# Mutating an antibody Fv against a MoaD/ThiS family protein

The starting design is an antibody Fv that sits over the C-terminal tail and neighbouring surface of a MoaD/ThiS family protein from a Candidatus Bathyarchaeota archaeon. All structures and outcomes here are computed, and none is measured at the bench.

Target sequence: MIMRVLFKFYGNLMNYFGEKASIEVEEGVTVQEALMKLKLVDGTPAYASIFVNTHLQMFIVFVSGKHADLNTRLKGENVEVTVLPPIMGG

Starting design: VH: EVQLVESGGGLVQPGRSLRLSCAASGFTFSDYFMHWVRQVPGKGLEWVSGISNGGTIKGYVKSVKGRFTISRDNAKNSLYLQMNSLRAEDTALYYCVKVRITLEGGDSDRSWGQGTLVTVSS VL: DIQMTQSPSTLSASVGDRVTITCRASQSIKDYLAWYQQKPGKAPKFLIYKASSLARGTPSRFSGSGDGTEFSLTISSLQPDDFATYYCLETFNATPTFGQGTKVEIK

Folding the sequences together gives this model.
């Protein structure tokens, strides 16, 4: 089944993805797998470059308001994923 | 009441190892990213390492990569820093830090321990 | 990596003075800046987040401003409790960086 994911990005991820992005993915993909389907704001390139340059693995993830991580599998028809720097606001 | 208590510091010679511990209580430890921050006596603060709530994702400042290993035991509410190949420049007070962040990204609950002193000297 | 530079390194002031400390980032961090206060022998205390928002318990005489690369912390009327060292922290990146600190001393 196809589901819609709305990402909200904070910190330096905004330079790569903008503040928000929407995509459609298969139900059951991980947060990381869904991120791999996004294009950068300039229309380019490899997920691996983003992973290294942003330390994406260190970001805090919320899925539909609940604390999660990059390995969390996504379920439902519409889901919101928030991705925040590990030390934000303080 | 949130408490973070660091231990394991001491005086060691360069090239030796120490293991720091941080005992946590008063919150659901497994929900939080945990960090180590150090401070050379009389000097500024430096972020050293961080670890995800599940313990599978770790980050390090460049000067300690390959020498320090962060870990956690969620069943024991404990955070660790294994420090190998210690250098004089690693001399510092080491703080355990818990960080919480809201969905709005603005307000975070921030607690620091009292620190444990590591002195690396010949 | 981002460099965070505070100025001045040391500031002498009297009770009642208006005090301003600056922090500069080597590249834009938008408003992802926090301020901490530290007294000798104590852990740092969280003061300000998002450049200008007061943390819970921060006295209203403290204010923060700035975006991009230039930020300031202002104490409108310095109190005896405010003699301390102040640190800025960028929280834009996953591996955050502290400024080197500004010591506020009694004149």
């Amino acid at each position: 089944m196809i589901m819609r994911v709305l990402f909200k990005f904070y910190g330096n991820l905004m330079n790569y993805f903008g503040e928000k992005a929407s995509i459609e993915v298969e139900e059951g993909v991980t947060v990381q797998e869904a991120l791999m389907k996004l294009k950068l704001v300039d229309g380019t390139p490899a997920y691996a470059s983003i992973f290294v340059n942003t330390h994406l693995q260190m970001f805090i993830v919320f899925v539909s308001g609940k604390h999660a991580d990059l390995n969390t599998r996504l379920k439902g028809e519409n889901v919101e994923v928030t991705v925040l720097p590990p030390i934000m606001g303080g | 009441e949130v408490q973070l208590v660091e231990s394991g510091g001491g005086l060691v010679q360069p090239g030796r190892s120490l293991r720091l511990s941080c005992a946590a209580s008063g919150f659901t430890f497994s929900d939080y990213f945990m960090h180590w921050v150090r401070q050379v006596p009389g000097k500024g603060l430096e972020w050293v390492s961080g670890i995800s709530n599940g313990g599978t994702i770790k980050g390090y400042v460049k000067s300690v990569k390959g020498r320090f290993t962060i870990s956690r035991d969620n069943a024991k509410n404990s955070l660790y820093l294994q420090m190998n190949s210690l250098r004089a420049e690693d001399t510092a007070l080491y703080y355990c830090v818990k960080v919480r962040i809201t969905l709005e990204g603005g307000d975070s609950d921030r607690s620091w321990g009292q620190g444990t002193l590591v002195t690396v000297s010949s | 990596d981002i460099q965070m530079t505070q100025s001045p390194s040391t500031l002498s002031a009297s009770v009642g003075d208006r005090v301003t400390i600056t922090c500069r980032a080597s590249q834009s961090i938008k408003d992802y800046l926090a301020w901490y206060q530290q007294k000798p022998g104590k852990a740092p205390k969280f003061l300000i987040y998002k450049a200008s928002s007061l943390a819970r318990g921060t006295p209203s005489r403290f204010s923060g401003s700035g975006d991009g690369t230039e930020f300031s912390l202002t104490i409108s009327s310095l109190q005896p409790d405010d003699f301390a060292t102040y640190y800025c922290l960028e929280t834009f990146n996953a591996t955050p960086t502290f400024g080197q600190g500004t010591k506020v001393e009694i004149k």

Numbering is sequential along each chain, and antibody residues carry the label VH or VL.

The target's tail, P85 to G90, lies between the variable domains, with its I87 surrounded by VH H35, VH V99, VL T91 and VL P96. VL Y32, VL F92 and VL N93 meet the target's Y10 to M14 stretch. VH I57 and VL A94 lie near target M58, while VH F33, VH I101 and VH L103 cover the strand bearing target I60 and F62.

## Around target Q57, G11 and I87

The first design carries VH I57S, and predicted binding is much stronger. The isoleucine rests against target Q57 and M58, whereas serine stays against Q57 and hydrogen-bonds to its backbone. The backbone of VH K58 also bonds to target Q57, and VH I101 reaches target H67. A small polar side chain probably lets the loop settle into hydrogen-bonding range. This design becomes the current lead.

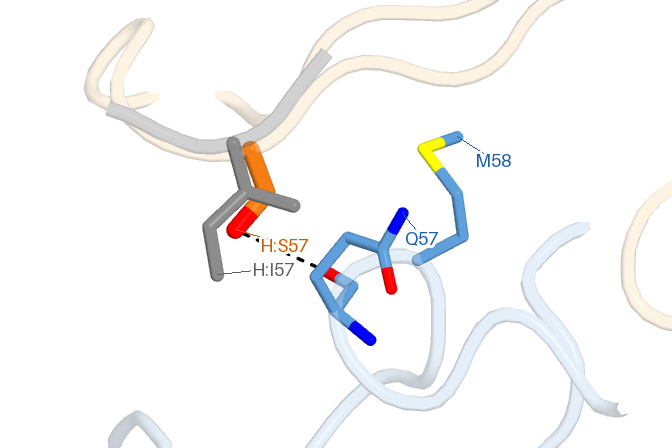
VH I57S beside target Q57 and M58, with the old side chain gray, the new one orange and target residues blue. Here and below, any dashes link polar atoms that lie close in one sampled model; the text counts only contacts that most of the models share.

Combining VH S57T, VL Y32F and VL T95P is expected to hurt badly. In the current lead, VH S57 bonds to target Q57, VL Y32 bonds to the backbone of target G11, and VL T95 touches target H55. Phenylalanine lacks tyrosine's hydroxyl, which may matter, but the variant cannot be placed reliably and no single mutation can be blamed.

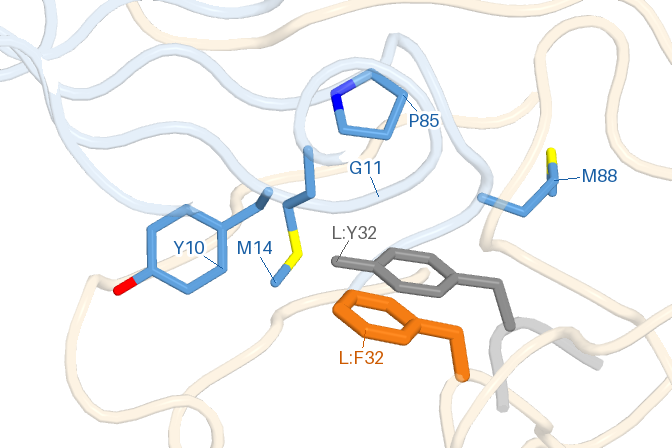
VL Y32F with target Y10, G11, M14, P85 and M88.

With VH L103V, VH S108G and VL F92H, predicted binding is far weaker. Beforehand, VH L103 lies against target F62 and T82, VH S108 grazes target G90, and VL F92 covers target G11, N12 and N15. Reduced nonpolar coverage is a possible cause, though the new arrangement is too uncertain to show it.

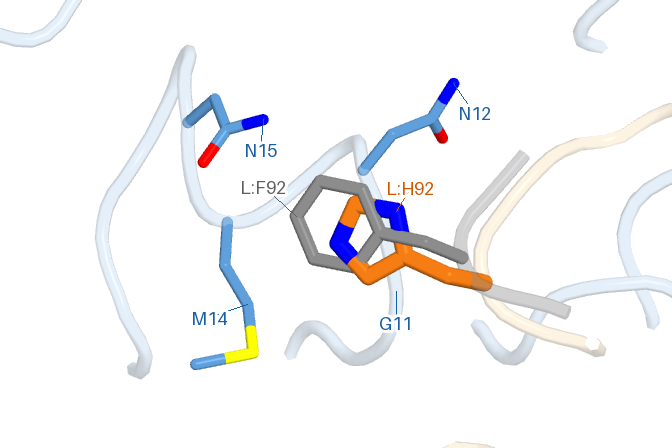
VL F92H with target G11, N12, M14 and N15.

The set VH G50D, VH S57G and VH R100H weakens predicted binding. The Fv sits differently: VH D50 hydrogen-bonds to target N12 and Y16, and VH G57 bonds to target S49 instead of Q57. VH H100 bonds to target I87 and G90, where the arginine has no steady partner. New hydrogen bonds need not improve a design when the whole interface shifts.

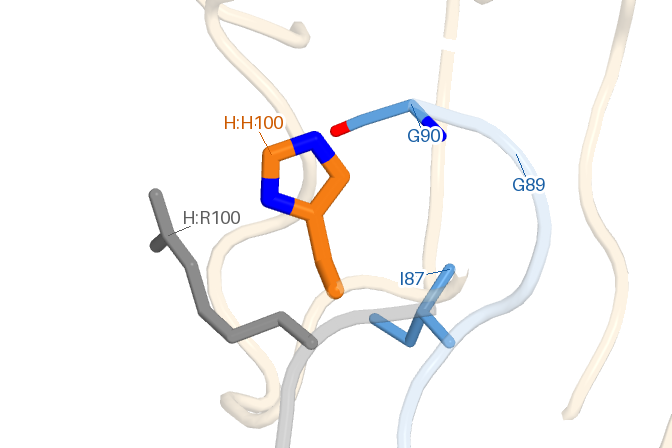
VH R100H with target I87, G89 and G90, the old binder laid onto the new pose.

## The surface by target I60 and H67

VH I101P is expected to hurt. Proline keeps the isoleucine's contacts with target I60 and H67 but misses F62. Farther away, VH S57 and VH K58 lose contacts with target Q57, and VH V99 leaves target I87, suggesting that proline's constrained backbone disturbs the wider fit.

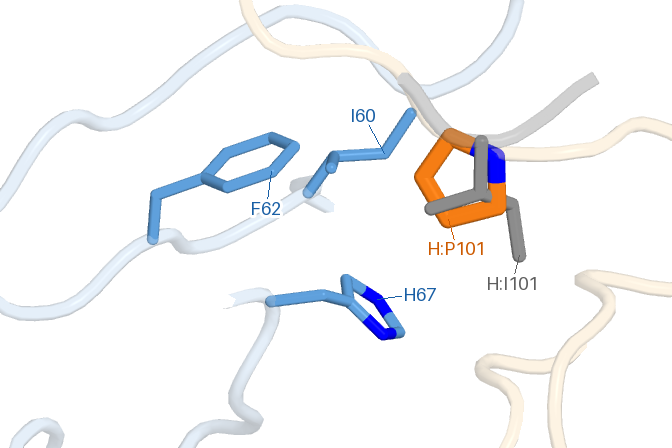
VH I101P with target I60, F62 and H67.

VH N53Y gives stronger predicted binding. Asparagine only brushes target H67, while tyrosine lies against it and forms a hydrogen bond, although VH I101 gives up its own contact there. The longer aromatic side chain seems to bridge a gap. The current lead now carries VH I57S and VH N53Y.

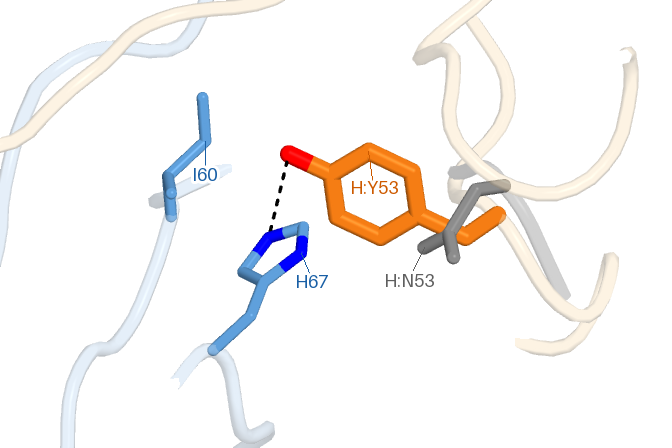
VH N53Y with target I60 and H67.

## CDR-L1 and CDR-H2

Predicted binding drops sharply with VL Y32N. The tyrosine spans target Y10, G11, M14 and P85 and bonds to the G11 backbone; with asparagine, no dependable placement emerges. Asparagine can form hydrogen bonds too, but probably lacks the reach and broad surface this site favors.

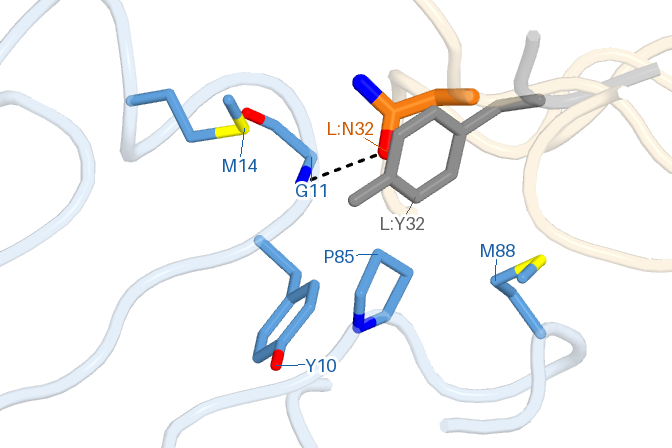
VL Y32N with target Y10, G11, M14, P85 and M88.

Together, VH Y53L, VH S57P and VH G105D are expected to hurt considerably. VH L53 still touches target H67 but cannot hydrogen-bond to it. VH P57 meets target M58 and L70, and the loop's bonds to target Q57 disappear. VH position 105 has no stable contact either way. The lost hydrogen bonds are plausible causes, but their effects cannot be separated.

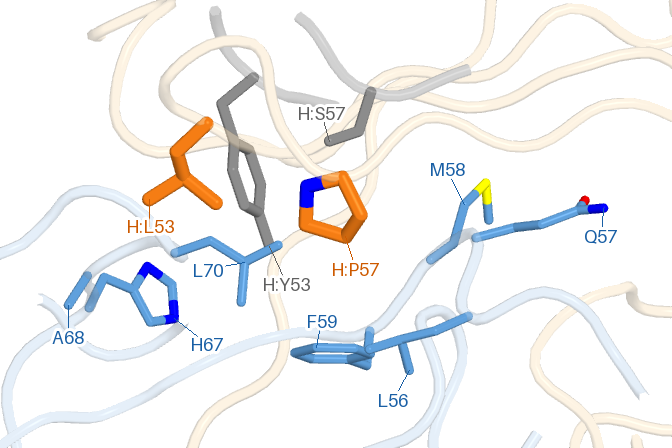
VH S57P and VH Y53L with target L56, Q57, M58, F59, H67, A68 and L70.

## The target's tail and the M58 patch

VL T91F makes predicted binding much weaker. Threonine sits against target I87, whereas phenylalanine meets target G89 and G90 instead, and VL F92 loses target N15. The ring is probably too bulky for the space beside target I87.

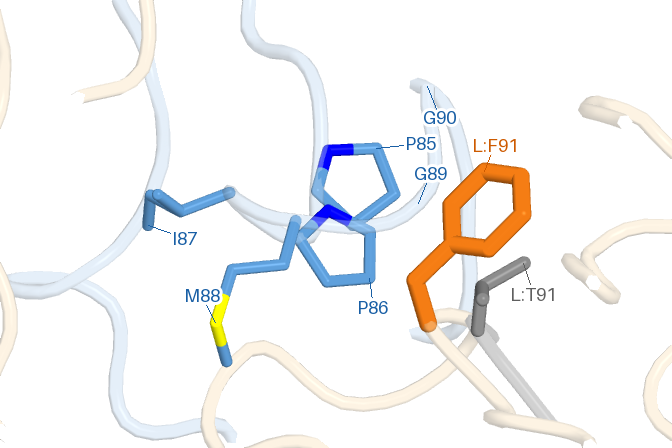
VL T91F with the target's tail from P85 to G90.

A design with VH T56N, VH V99T and VL A94P is expected to help. VH V99 has no steady contact in the current lead, but the similarly sized threonine touches target I87 and hydrogen-bonds to the backbone of target P86. VL P94 keeps alanine's contacts with target M58, F59 and P86 and adds H55, while VH I101 gains target L84. VH position 56 makes no lasting contact before or after. The new hydroxyl and the compact proline ring may each contribute, though neither is tested alone. All three mutations enter the current lead.

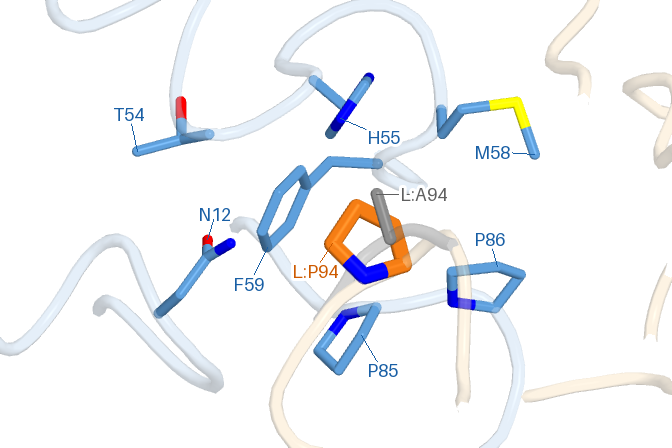
VL A94P with target N12, T54, H55, M58, F59, P85 and P86.

With VH R110G, predicted binding falls steeply. Arginine bonds to the backbone of the target's terminal G90, and glycine offers no replacement. The bond from VH T99 to target P86 also goes, as do contacts from VH I101 to target M88 and VL T95 to target H55. The long side chain may pin the tail, and glycine may also loosen the antibody loop.

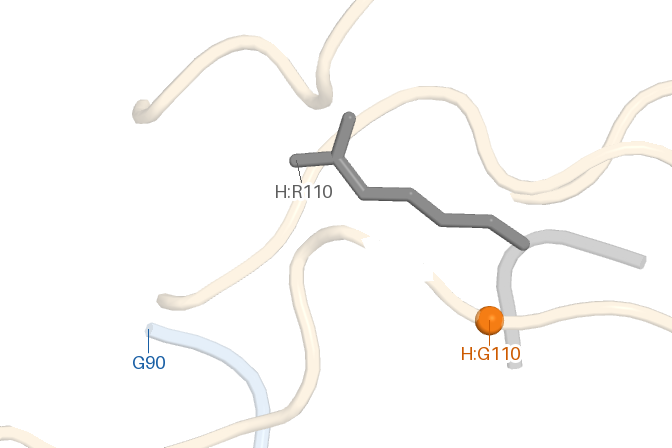
VH R110G with target G90.

VH F33R is expected to hurt a great deal. Phenylalanine covers target M58, I60 and P86. Arginine retains the latter two and bonds to the target M58 backbone, but VH T99 loses its bond to target P86. Placing a charge on this nonpolar patch likely costs more than the new bond returns.

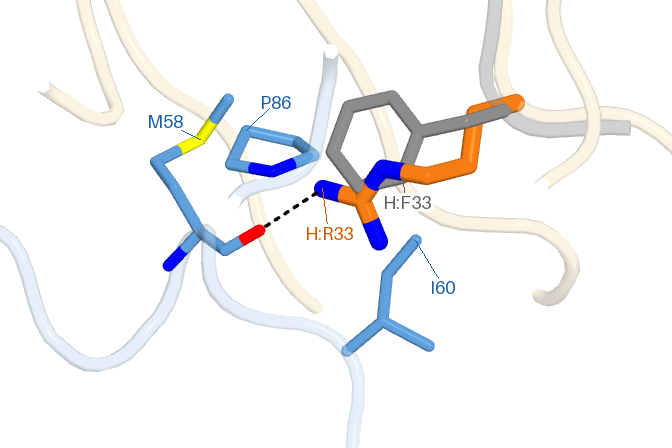
VH F33R with target M58, I60 and P86.

## CDR-L3 and the interface edges

Predicted binding is far weaker for VL Y49R, VL T91P and VL P94T together. In the current lead, VL Y49 lies along target G89 and G90, VL T91 bonds to the target I87 backbone, and VL P94 fits against target H55, M58, F59 and P86. Each mutation alters a contact with the tail, but the variant's position is too uncertain to tell which matters.

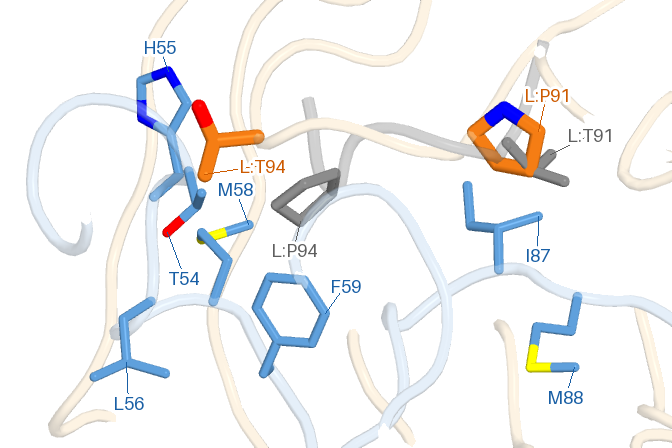
VL P94T and VL T91P with target T54, H55, L56, M58, F59, I87 and M88, the variant laid onto the earlier design's pose.

VL P94Y greatly weakens predicted binding. Tyrosine leaves proline's partners target H55 and M58, reaches target L13, L56 and L84 among others, and bonds to the backbones of target Y10 and V83. Meanwhile VH S57, VH I101 and VL N93 lose packing against target Q57, L84 and N12, respectively. Accommodating the large ring appears to compromise the fit elsewhere.

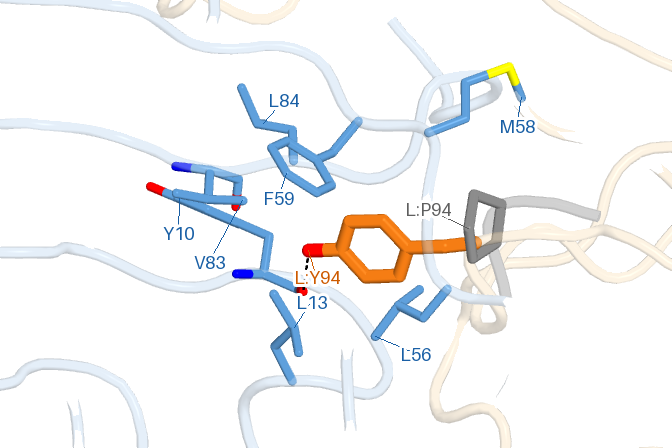
VL P94Y with target Y10, L13, L56, M58, F59, V83 and L84.

VL N93H is expected to hurt. Both side chains touch target N12, but only asparagine hydrogen-bonds to it, so the amide's geometry probably suits this partner better.

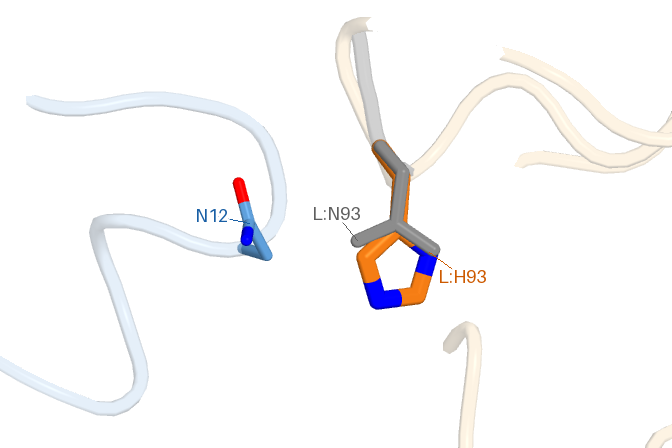
VL N93H with target N12.

For VH S57N, VH T102D and VH S108L, predicted binding is much weaker. VH N57 touches target Q57 and L70 without serine's backbone bond. VH L108 loses serine's bond to the target G89 backbone, and VL Y49 leaves target G90. VH position 102 only skims the target either way. Losing the serine hydroxyls is a likely explanation, though no mutation is isolated.

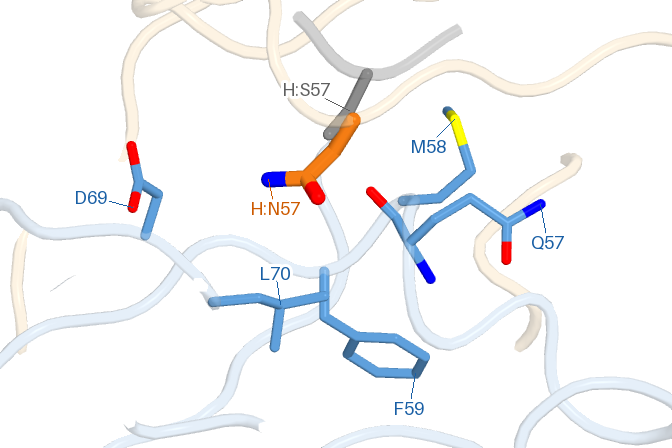
VH S57N with target Q57, M58, F59, D69 and L70.

## The whole interface

The best design carries VH N53Y, VH T56N, VH I57S, VH V99T and VL A94P. Its predicted binding is much stronger than the starting design's, and its interface is modelled with confidence.

Final design: VH: EVQLVESGGGLVQPGRSLRLSCAASGFTFSDYFMHWVRQVPGKGLEWVSGISYGGNSKGYVKSVKGRFTISRDNAKNSLYLQMNSLRAEDTALYYCVKTRITLEGGDSDRSWGQGTLVTVSS VL: DIQMTQSPSTLSASVGDRVTITCRASQSIKDYLAWYQQKPGKAPKFLIYKASSLARGTPSRFSGSGDGTEFSLTISSLQPDDFATYYCLETFNPTPTFGQGTKVEIK

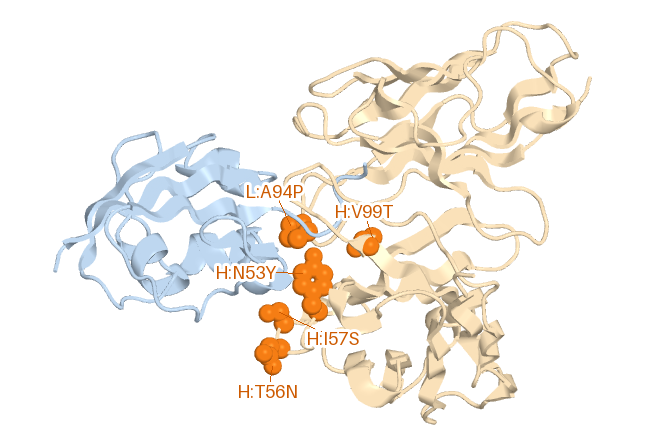
The final complex, with the target pale blue, the binder pale orange and side chains that differ from the start as orange spheres.

The predictions favor a binder that hydrogen-bonds along the backbone of the target's tail: VH T99 to P86, VL T91 to I87, VH S108 to G89 and VH R110 to G90. Beside the tail, they favor nonpolar cover from VH F33, VH I101 and VH L103, and a compact residue such as proline at VL 94. At the edges, they favor tyrosines at VL 32 and VH 53 for target G11 and H67, a small serine at VH 57 for target Q57, and asparagine at VL 93 for target N12.

They disfavor bulky rings at VL 91 and VL 94, arginine at VH 33, proline at VH 101, and shortening VL Y32 or VH R110. Extra local contacts are not expected to help when they displace the rest of this interface.